Interviewer: What surface does this binder cover?

Designer: A patch of strands and neighbouring loops on a bacterial cupin domain-containing protein, mixing aromatic, aliphatic and charged side chains. All structures here are computed, and every effect comes from comparing predicted interfaces rather than from measurement.

Interviewer: The target sequence is: MPHSIAADARHETGHIFAPSGHATDQELIEILASHDGMRIERIVSHGQCSPDGFWYDQDEDEWVLLLSGAAAIAFACDESLQELKPGDYLLIPAGKRHRVAWTSPQEATVWLAIFSSQPLIATKQAEK

The starting 63-residue minibinder is: MSEIQKEIVSYMEKVYKKHPEKLEGNLRAMNYYKSMLKQAKESPESAIKQYKIFKKFVKKYIQ

Computed backbone of the complex, before any changes:
């Protein structure tokens, strides 16, 4: 490749609200970018939730943002529901058991999730 | 582990080994599998719970 053209390699673009095509019994999950230690996922839900009795118990930290729709996440340790509206995010540490209690059946719920095998440090929650 | 945990864990791992393409190409399914397997190793009671969920999982993702 010519030197100047190689230096102008095309950037990757996308749209987080791109149509998902159709509702199914399974969520749409797309990897937007990744490397060995992390991935960024676009997730689209239409009423899907975790099976009864199921808890995620992940080895990765998960930072997740709800961009549209509505959902609730339950944590095993406190049994309370964390209801989410557009703009809400949370950091779920590795090993923290959680489940998706519900997602809106009336509209698409669009999530942006970041999974990291290395610990994510919450800067706003850096307590003493 | 107890004998019931060993049987359940072995079954779950055998299903994965027999159908790796069904899980490795589906991130949601792979996360479900890993979480159920990890929890099945904790106690006989947990293993029995995970087995019940796993049967539904096989029907939905493995067939």
């Amino acid at each position: 490749m010519p030197h100047s053209i190689a230096a102008d390699a095309r950037h990757e673009t996308g749209h987080i609200f791109a149509p998902s095509g159709h509702a199914t019994d399974q969520e749409l999950i797309e990897i937007l970018a990744s490397h060995d230690g992390m991935r960024i996922e676009r997730i689209v839900s239409h009423g899907q939730c975790s099976p009864d009795g199921f808890w995620y118990d992940q080895d990765e930290d998960e930072w997740v943002l709800l961009l549209s729709g509505a959902a609730a996440i339950a944590f095993a340790c406190d049994e309370s529901l964390q209801e989410l509206k557009p703009g809400d995010y949370l950091l779920i540490p590795a090993g923290k058991r959680h489940r998706v209690a519900w997602t809106s059946p009336q509209e698409a719920t669009v999530w942006l999730a970041i999974f990291s095998s290395q610990p994510l440090i919450a800067t706003k929650q850096a307590e003493k | 582990m107890s004998e019931i945990q060993k049987e359940i864990v072995s079954y779950m791992e055998k299903v994965y080994k027999k159908h790796p393409e069904k899980l490795e190409g589906n991130l949601r399914a792979m996360n479900y599998y890993k979480s159920m397997l990890k929890q099945a190793k904790e106690s006989p009671e947990s293993a029995i719970k995970q087995y019940k969920i796993f049967k539904k999982f096989v029907k939905k993702y493995i067939q």

Binder Q39, in helix 3, hydrogen-bonds to the target's W55 backbone and rests against its D57 and R97. Hypothetically, would Q39->N make binding worse or better?

Designer: Better, by prediction, so this becomes the working design. N39 keeps the hydrogen bond and now lies against W55, while binder K38 and Q50 gain bonds to the target's D57 and G53 backbones. A few contacts go elsewhere, but the shorter amide probably lets the binder settle closer to this loop.

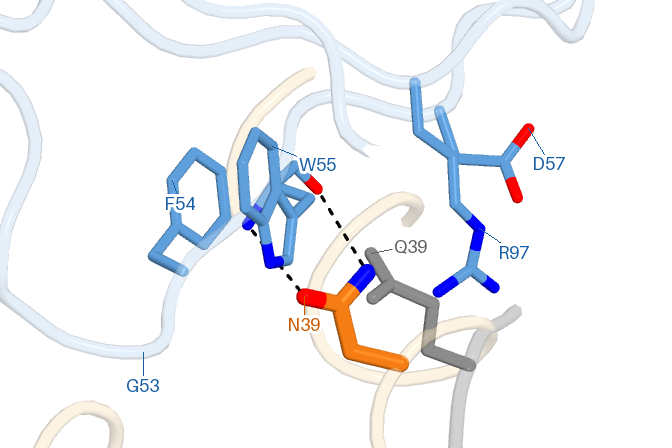
Q39->N near target W55, D57 and R97, with the old side chain gray, the new one orange and target residues blue. Throughout, dashed lines are the polar contacts of just the one model drawn; only those that persist from model to model count as bonds in the text.

Interviewer: Binder S35 sits against target F54 and Y56 and bonds to the D57 backbone; binder K38 holds D57 and forms a salt bridge with D59. Should I expect S35->F + K38->Q to leave binding intact?

Designer: Expect a change, much for the worse, with no reliable pose predicted. Phenylalanine may crowd the loop, and glutamine gives up a charge suited to the aspartates. Either could be responsible.

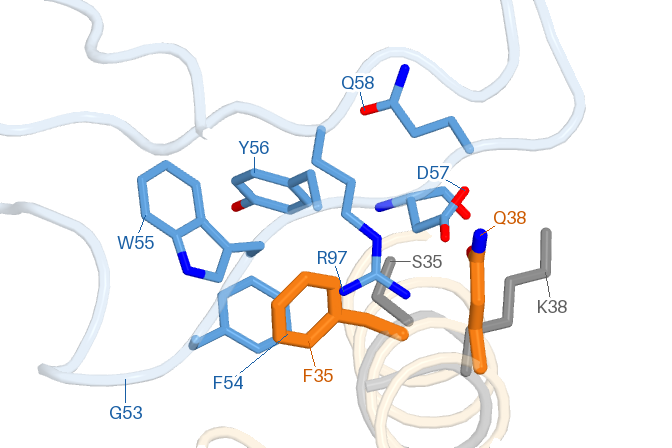
S35->F + K38->Q overlaid on the earlier pose, near target F54, Y56 and D57.

Interviewer: Binder Y32 leans on target F54 and Y56, and binder K34 grazes D59. Any binding penalty from Y32->N + K34->H?

Designer: Yes, a large predicted penalty, and the binder finds no convincing placement. It loses both an aromatic ring and a positive charge near an acidic loop, and I can't separate the two.

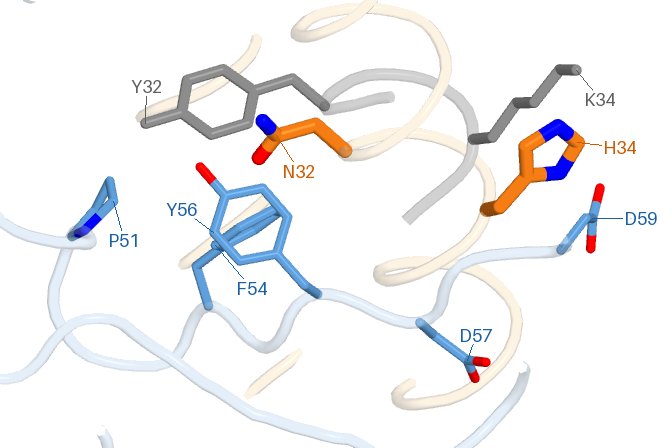
Y32->N + K34->H overlaid on the earlier pose, near target F54, Y56 and D59.

Interviewer: Binder N31 just brushes target R39 and Q58, while binder N39 holds target W55. Would N31->H + N39->Q make things worse or better?

Designer: Worse in the model. H31 gains a hydrogen bond to target R39 and contact with F115, but the backbone bonds from binder K38 and Q50 disappear. That mirrors the first design, so I suspect the returning glutamine, though histidine may contribute.

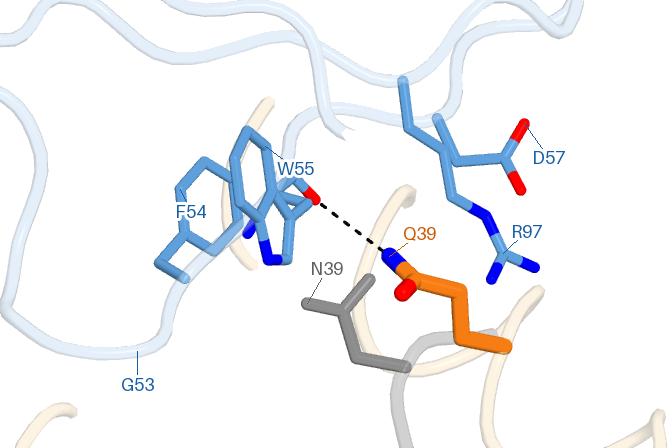
N39->Q beside target W55, D57 and R97.

Interviewer: Back to binder Y32, on the target's aromatic pair, and K34, near its D59. Should Y32->F + K34->A preserve binding or change it?

Designer: The prediction changes sharply for the worse, with no dependable pose. Phenylalanine keeps the ring, which casts suspicion on losing the lysine, although the missing tyrosine hydroxyl could also matter.

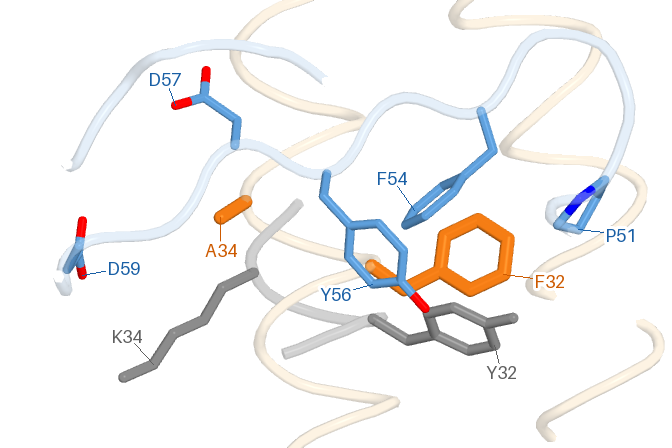
Y32->F + K34->A overlaid on the earlier pose, near target F54, Y56 and D59.

Interviewer: Binder R28 lies on target I29 and pairs with E41. Any penalty from R28->L + K34->S, the latter again beside target D59?

Designer: A heavy one is predicted, and placement becomes uncertain. Two positive charges leave an acidic surface together. K34 is the common thread with two earlier setbacks, though its faint contact hardly explains such a loss.

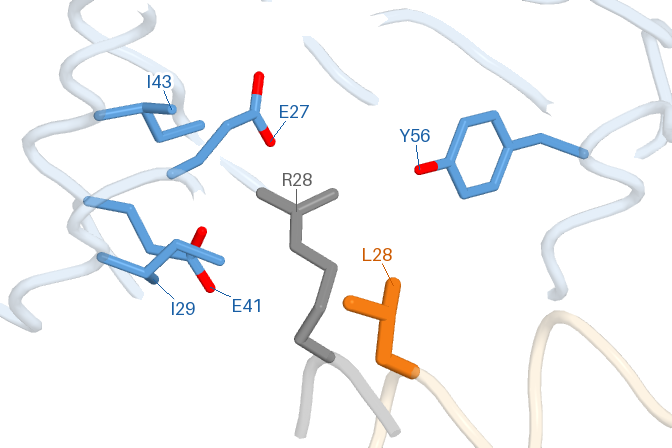
R28->L overlaid on the earlier pose, near target E27, I29 and E41.

Interviewer: Binder M36 rests on target F54. Would M36->W be worse or better?

Designer: Far worse, as modelled, with no trustworthy pose. This substitution comes alone, so the loss belongs to it. A flexible methionine can mould around F54, where a broad, rigid indole probably doesn't fit.

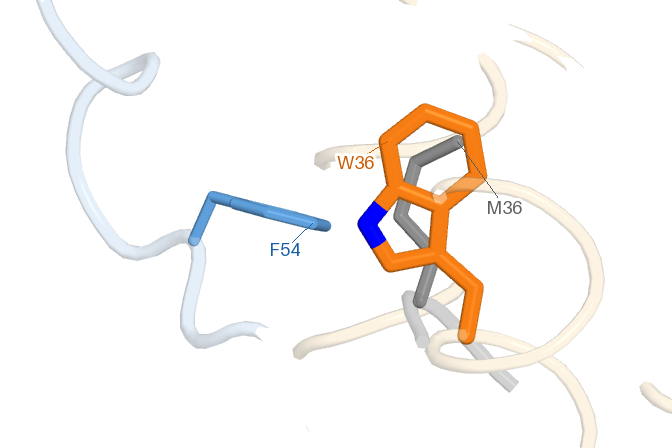
M36->W beside target F54.

Interviewer: Binder K60, in helix 4, touches target Q26. Should I expect K60->L to leave binding intact?

Designer: Yes, predicted binding is about the same, and the working design keeps K60. Leucine also touches Q26, suggesting this contact needs no charge.

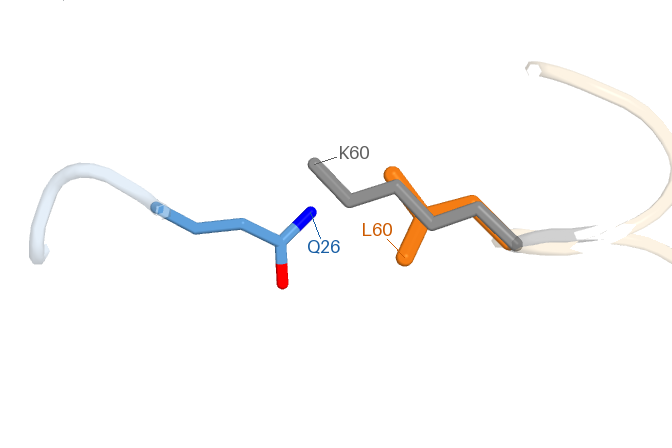
K60->L beside target Q26.

Interviewer: Binder L27 contacts target R39, and binder R28 has target I29 and the E41 salt bridge. Any penalty from L27->P + R28->E?

Designer: None; it's a predicted bonus, and both are carried forward. P27 touches target I31 as well as R39. E28 stays on I29, despite facing E41 with a like charge. Binder Y32 regains a contact with target P51, and binder K34 forms a salt bridge with D59. Proline often suits the start of a helix and may improve the seating, but neither substitution is isolated.

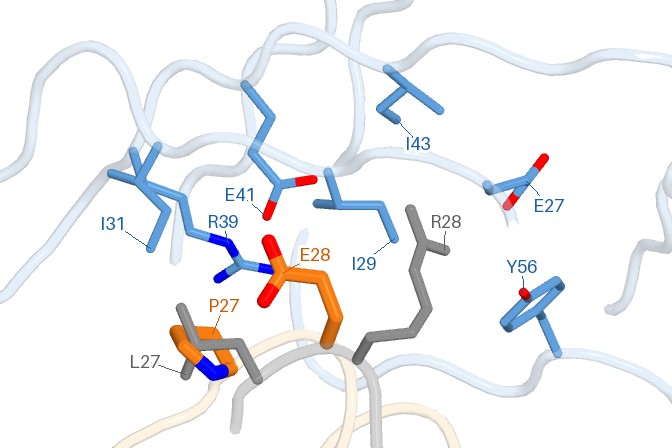
L27->P + R28->E near target I29, I31, R39 and E41.

Interviewer: Binder E28 now sits on target I29 near E41, and binder Y32 spans P51, F54 and Y56. Would E28->P + Y32->N help or hurt?

Designer: Neither, by prediction, so the working design stands. P28 keeps the I29 contact, N32 only skims the aromatics, and binder N31 gains a hydrogen bond to target Q58. That bond and the relief of charge repulsion may offset the lost ring. So Y32 looks dispensable in this setting.

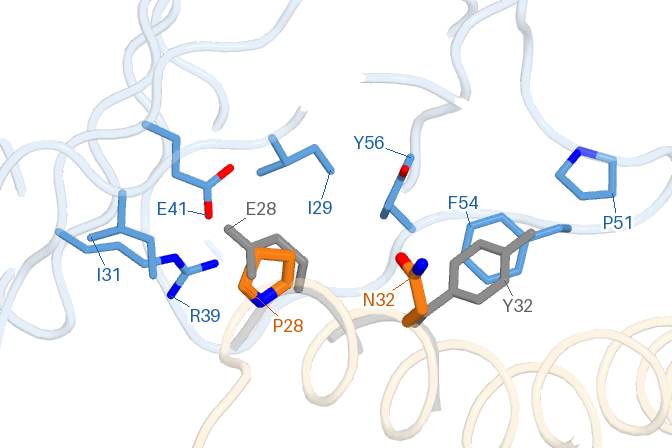
E28->P + Y32->N near target I29, E41, F54 and Y56.

Interviewer: Binder S35 and N39 bond to the target backbone at D57 and W55, respectively. Does binding survive S35->H + N39->I unchanged?

Designer: It is expected to worsen greatly, with no credible pose. Isoleucine has no side-chain group for hydrogen bonding, and histidine is much bulkier than serine, so both grips on the loop may suffer.

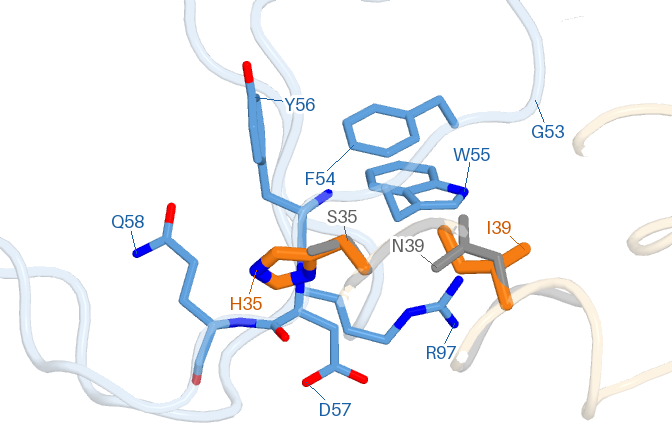
S35->H + N39->I overlaid on the earlier pose, near target F54, W55, Y56 and D57.

Interviewer: Binder P27 meets target I31 and R39, and binder K34 pairs with D59. Any cost to P27->Y + K34->Y?

Designer: A large predicted cost, and the binder adopts a different pose. Y27 bonds to target E27 and the C49 backbone and lies against P51 and F54, while Y34 moves to target Q26. Those contacts apparently don't make up for the original arrangement.

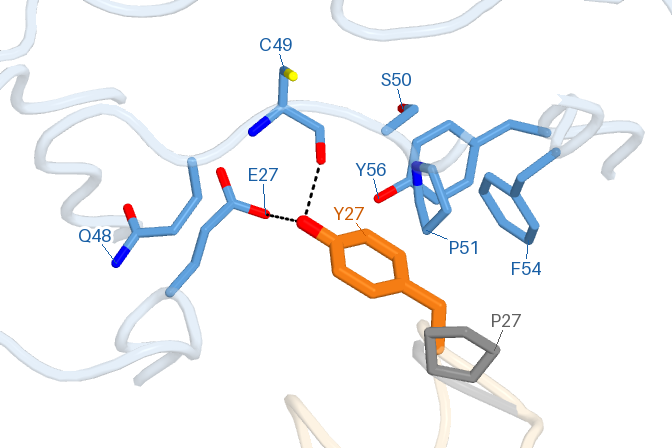
P27->Y with the old binder overlaid on the new pose, near target E27, C49, P51 and F54.

Interviewer: Binder E28 is on target I29 beside E41, and binder K60 now only grazes Q26. Worse or better with E28->R + K60->F?

Designer: Neither in the model, and neither is kept. R28 forms salt bridges with target E27 and E41, F60 still grazes Q26, and binder Y32 loses target P51. Charge at binder position 28 seems to matter little, hinting that P27 drove the earlier gain.

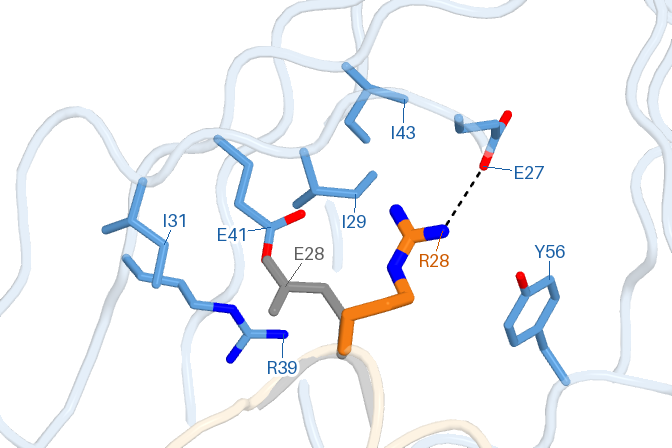
E28->R near target E27, I29 and E41.

Interviewer: Binder N31 lightly touches target R39, Q58, E60 and F115, while binder S35 nestles against F54, Y56 and D57. Should N31->K + S35->I leave binding intact?

Designer: No, predicted binding falls steeply, without a well-defined pose. Branched isoleucine lacks serine's hydroxyl and may be too large, and lysine could repel target R39.

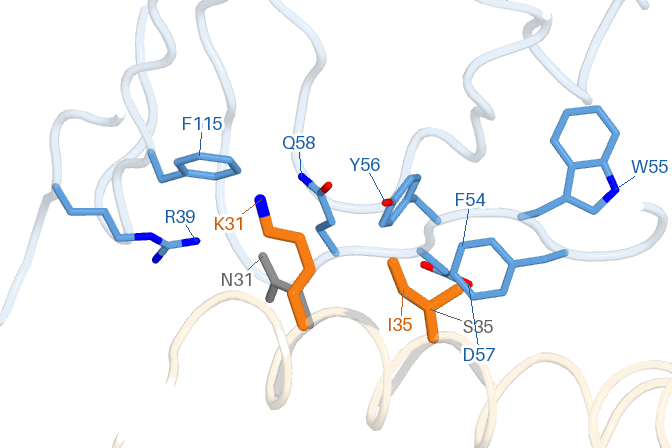
N31->K + S35->I overlaid on the earlier pose, near target R39, F54, Y56 and D57.

Interviewer: Binder E28 contacts target I29, and binder K34 has its D59 salt bridge. Any penalty from E28->D + K34->Y?

Designer: Yes, a severe one is computed, with the pose in doubt. Position 28 has accepted quite different side chains, so losing K34 is my likelier explanation, though the shorter aspartate isn't cleared.

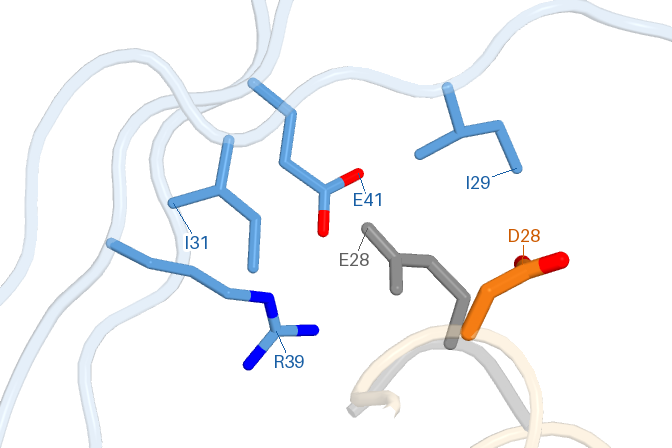
E28->D overlaid on the earlier pose, near target I29 and E41.

Interviewer: Binder S35 bonds to the target's D57 backbone, and binder Q50 to its G53 backbone. Would S35->G + Q50->R be worse or better?

Designer: Much worse, by prediction, and no pose is convincing. Glycine removes the hydroxyl and can loosen a helix, while arginine may not reproduce glutamine's bond. Bulk alone therefore seems an incomplete explanation at position 35.

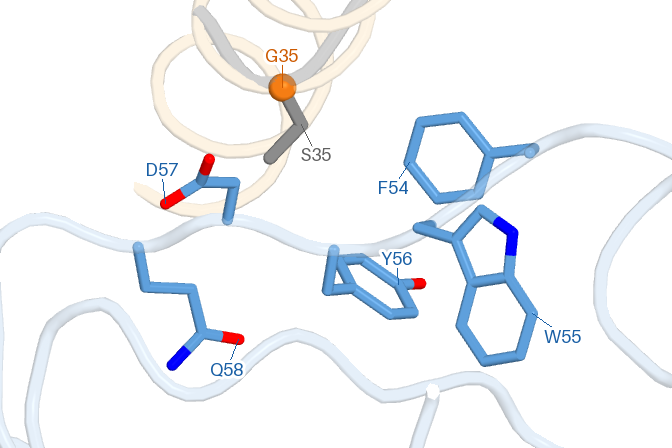
S35->G overlaid on the earlier pose, near target F54, Y56 and D57.

Interviewer: Which design comes out best overall?

Designer: The one with L27->P + R28->E + Q39->N, predicted to bind far better than the start and with a confidently modelled interface. Its sequence is: MSEIQKEIVSYMEKVYKKHPEKLEGNPEAMNYYKSMLKNAKESPESAIKQYKIFKKFVKKYIQ

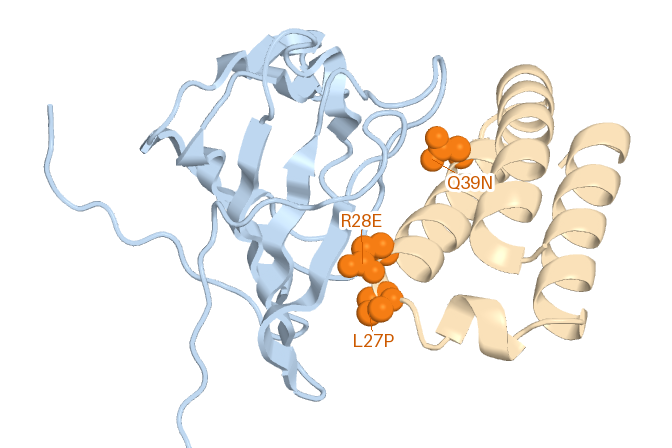
The final complex, with the target pale blue, the binder pale orange and side chains that differ from the start as orange spheres.

Interviewer: What does this target want from a binder?

Designer: The predictions favor a close fit along the target loop from P51 to D59. On the binder, that means a small hydroxyl at S35 and a short amide at N39 to meet the loop's backbone, with Q50 adding another bond. Binder M36 and I53 cover target F54, helped by Y32, whose ring can be replaceable. Binder K34 and K38 face the target's D57 and D59, binder E42 pairs with its R97, and binder P27 sits on its I31 and R39.

Binder positions 28 and 60 look more forgiving, and extra salt bridges from 28 bring no evident gain. The predictions argue against tryptophan at 36, glutamine over asparagine at 39, and replacing S35 or K34, though those last two only ever change alongside another residue.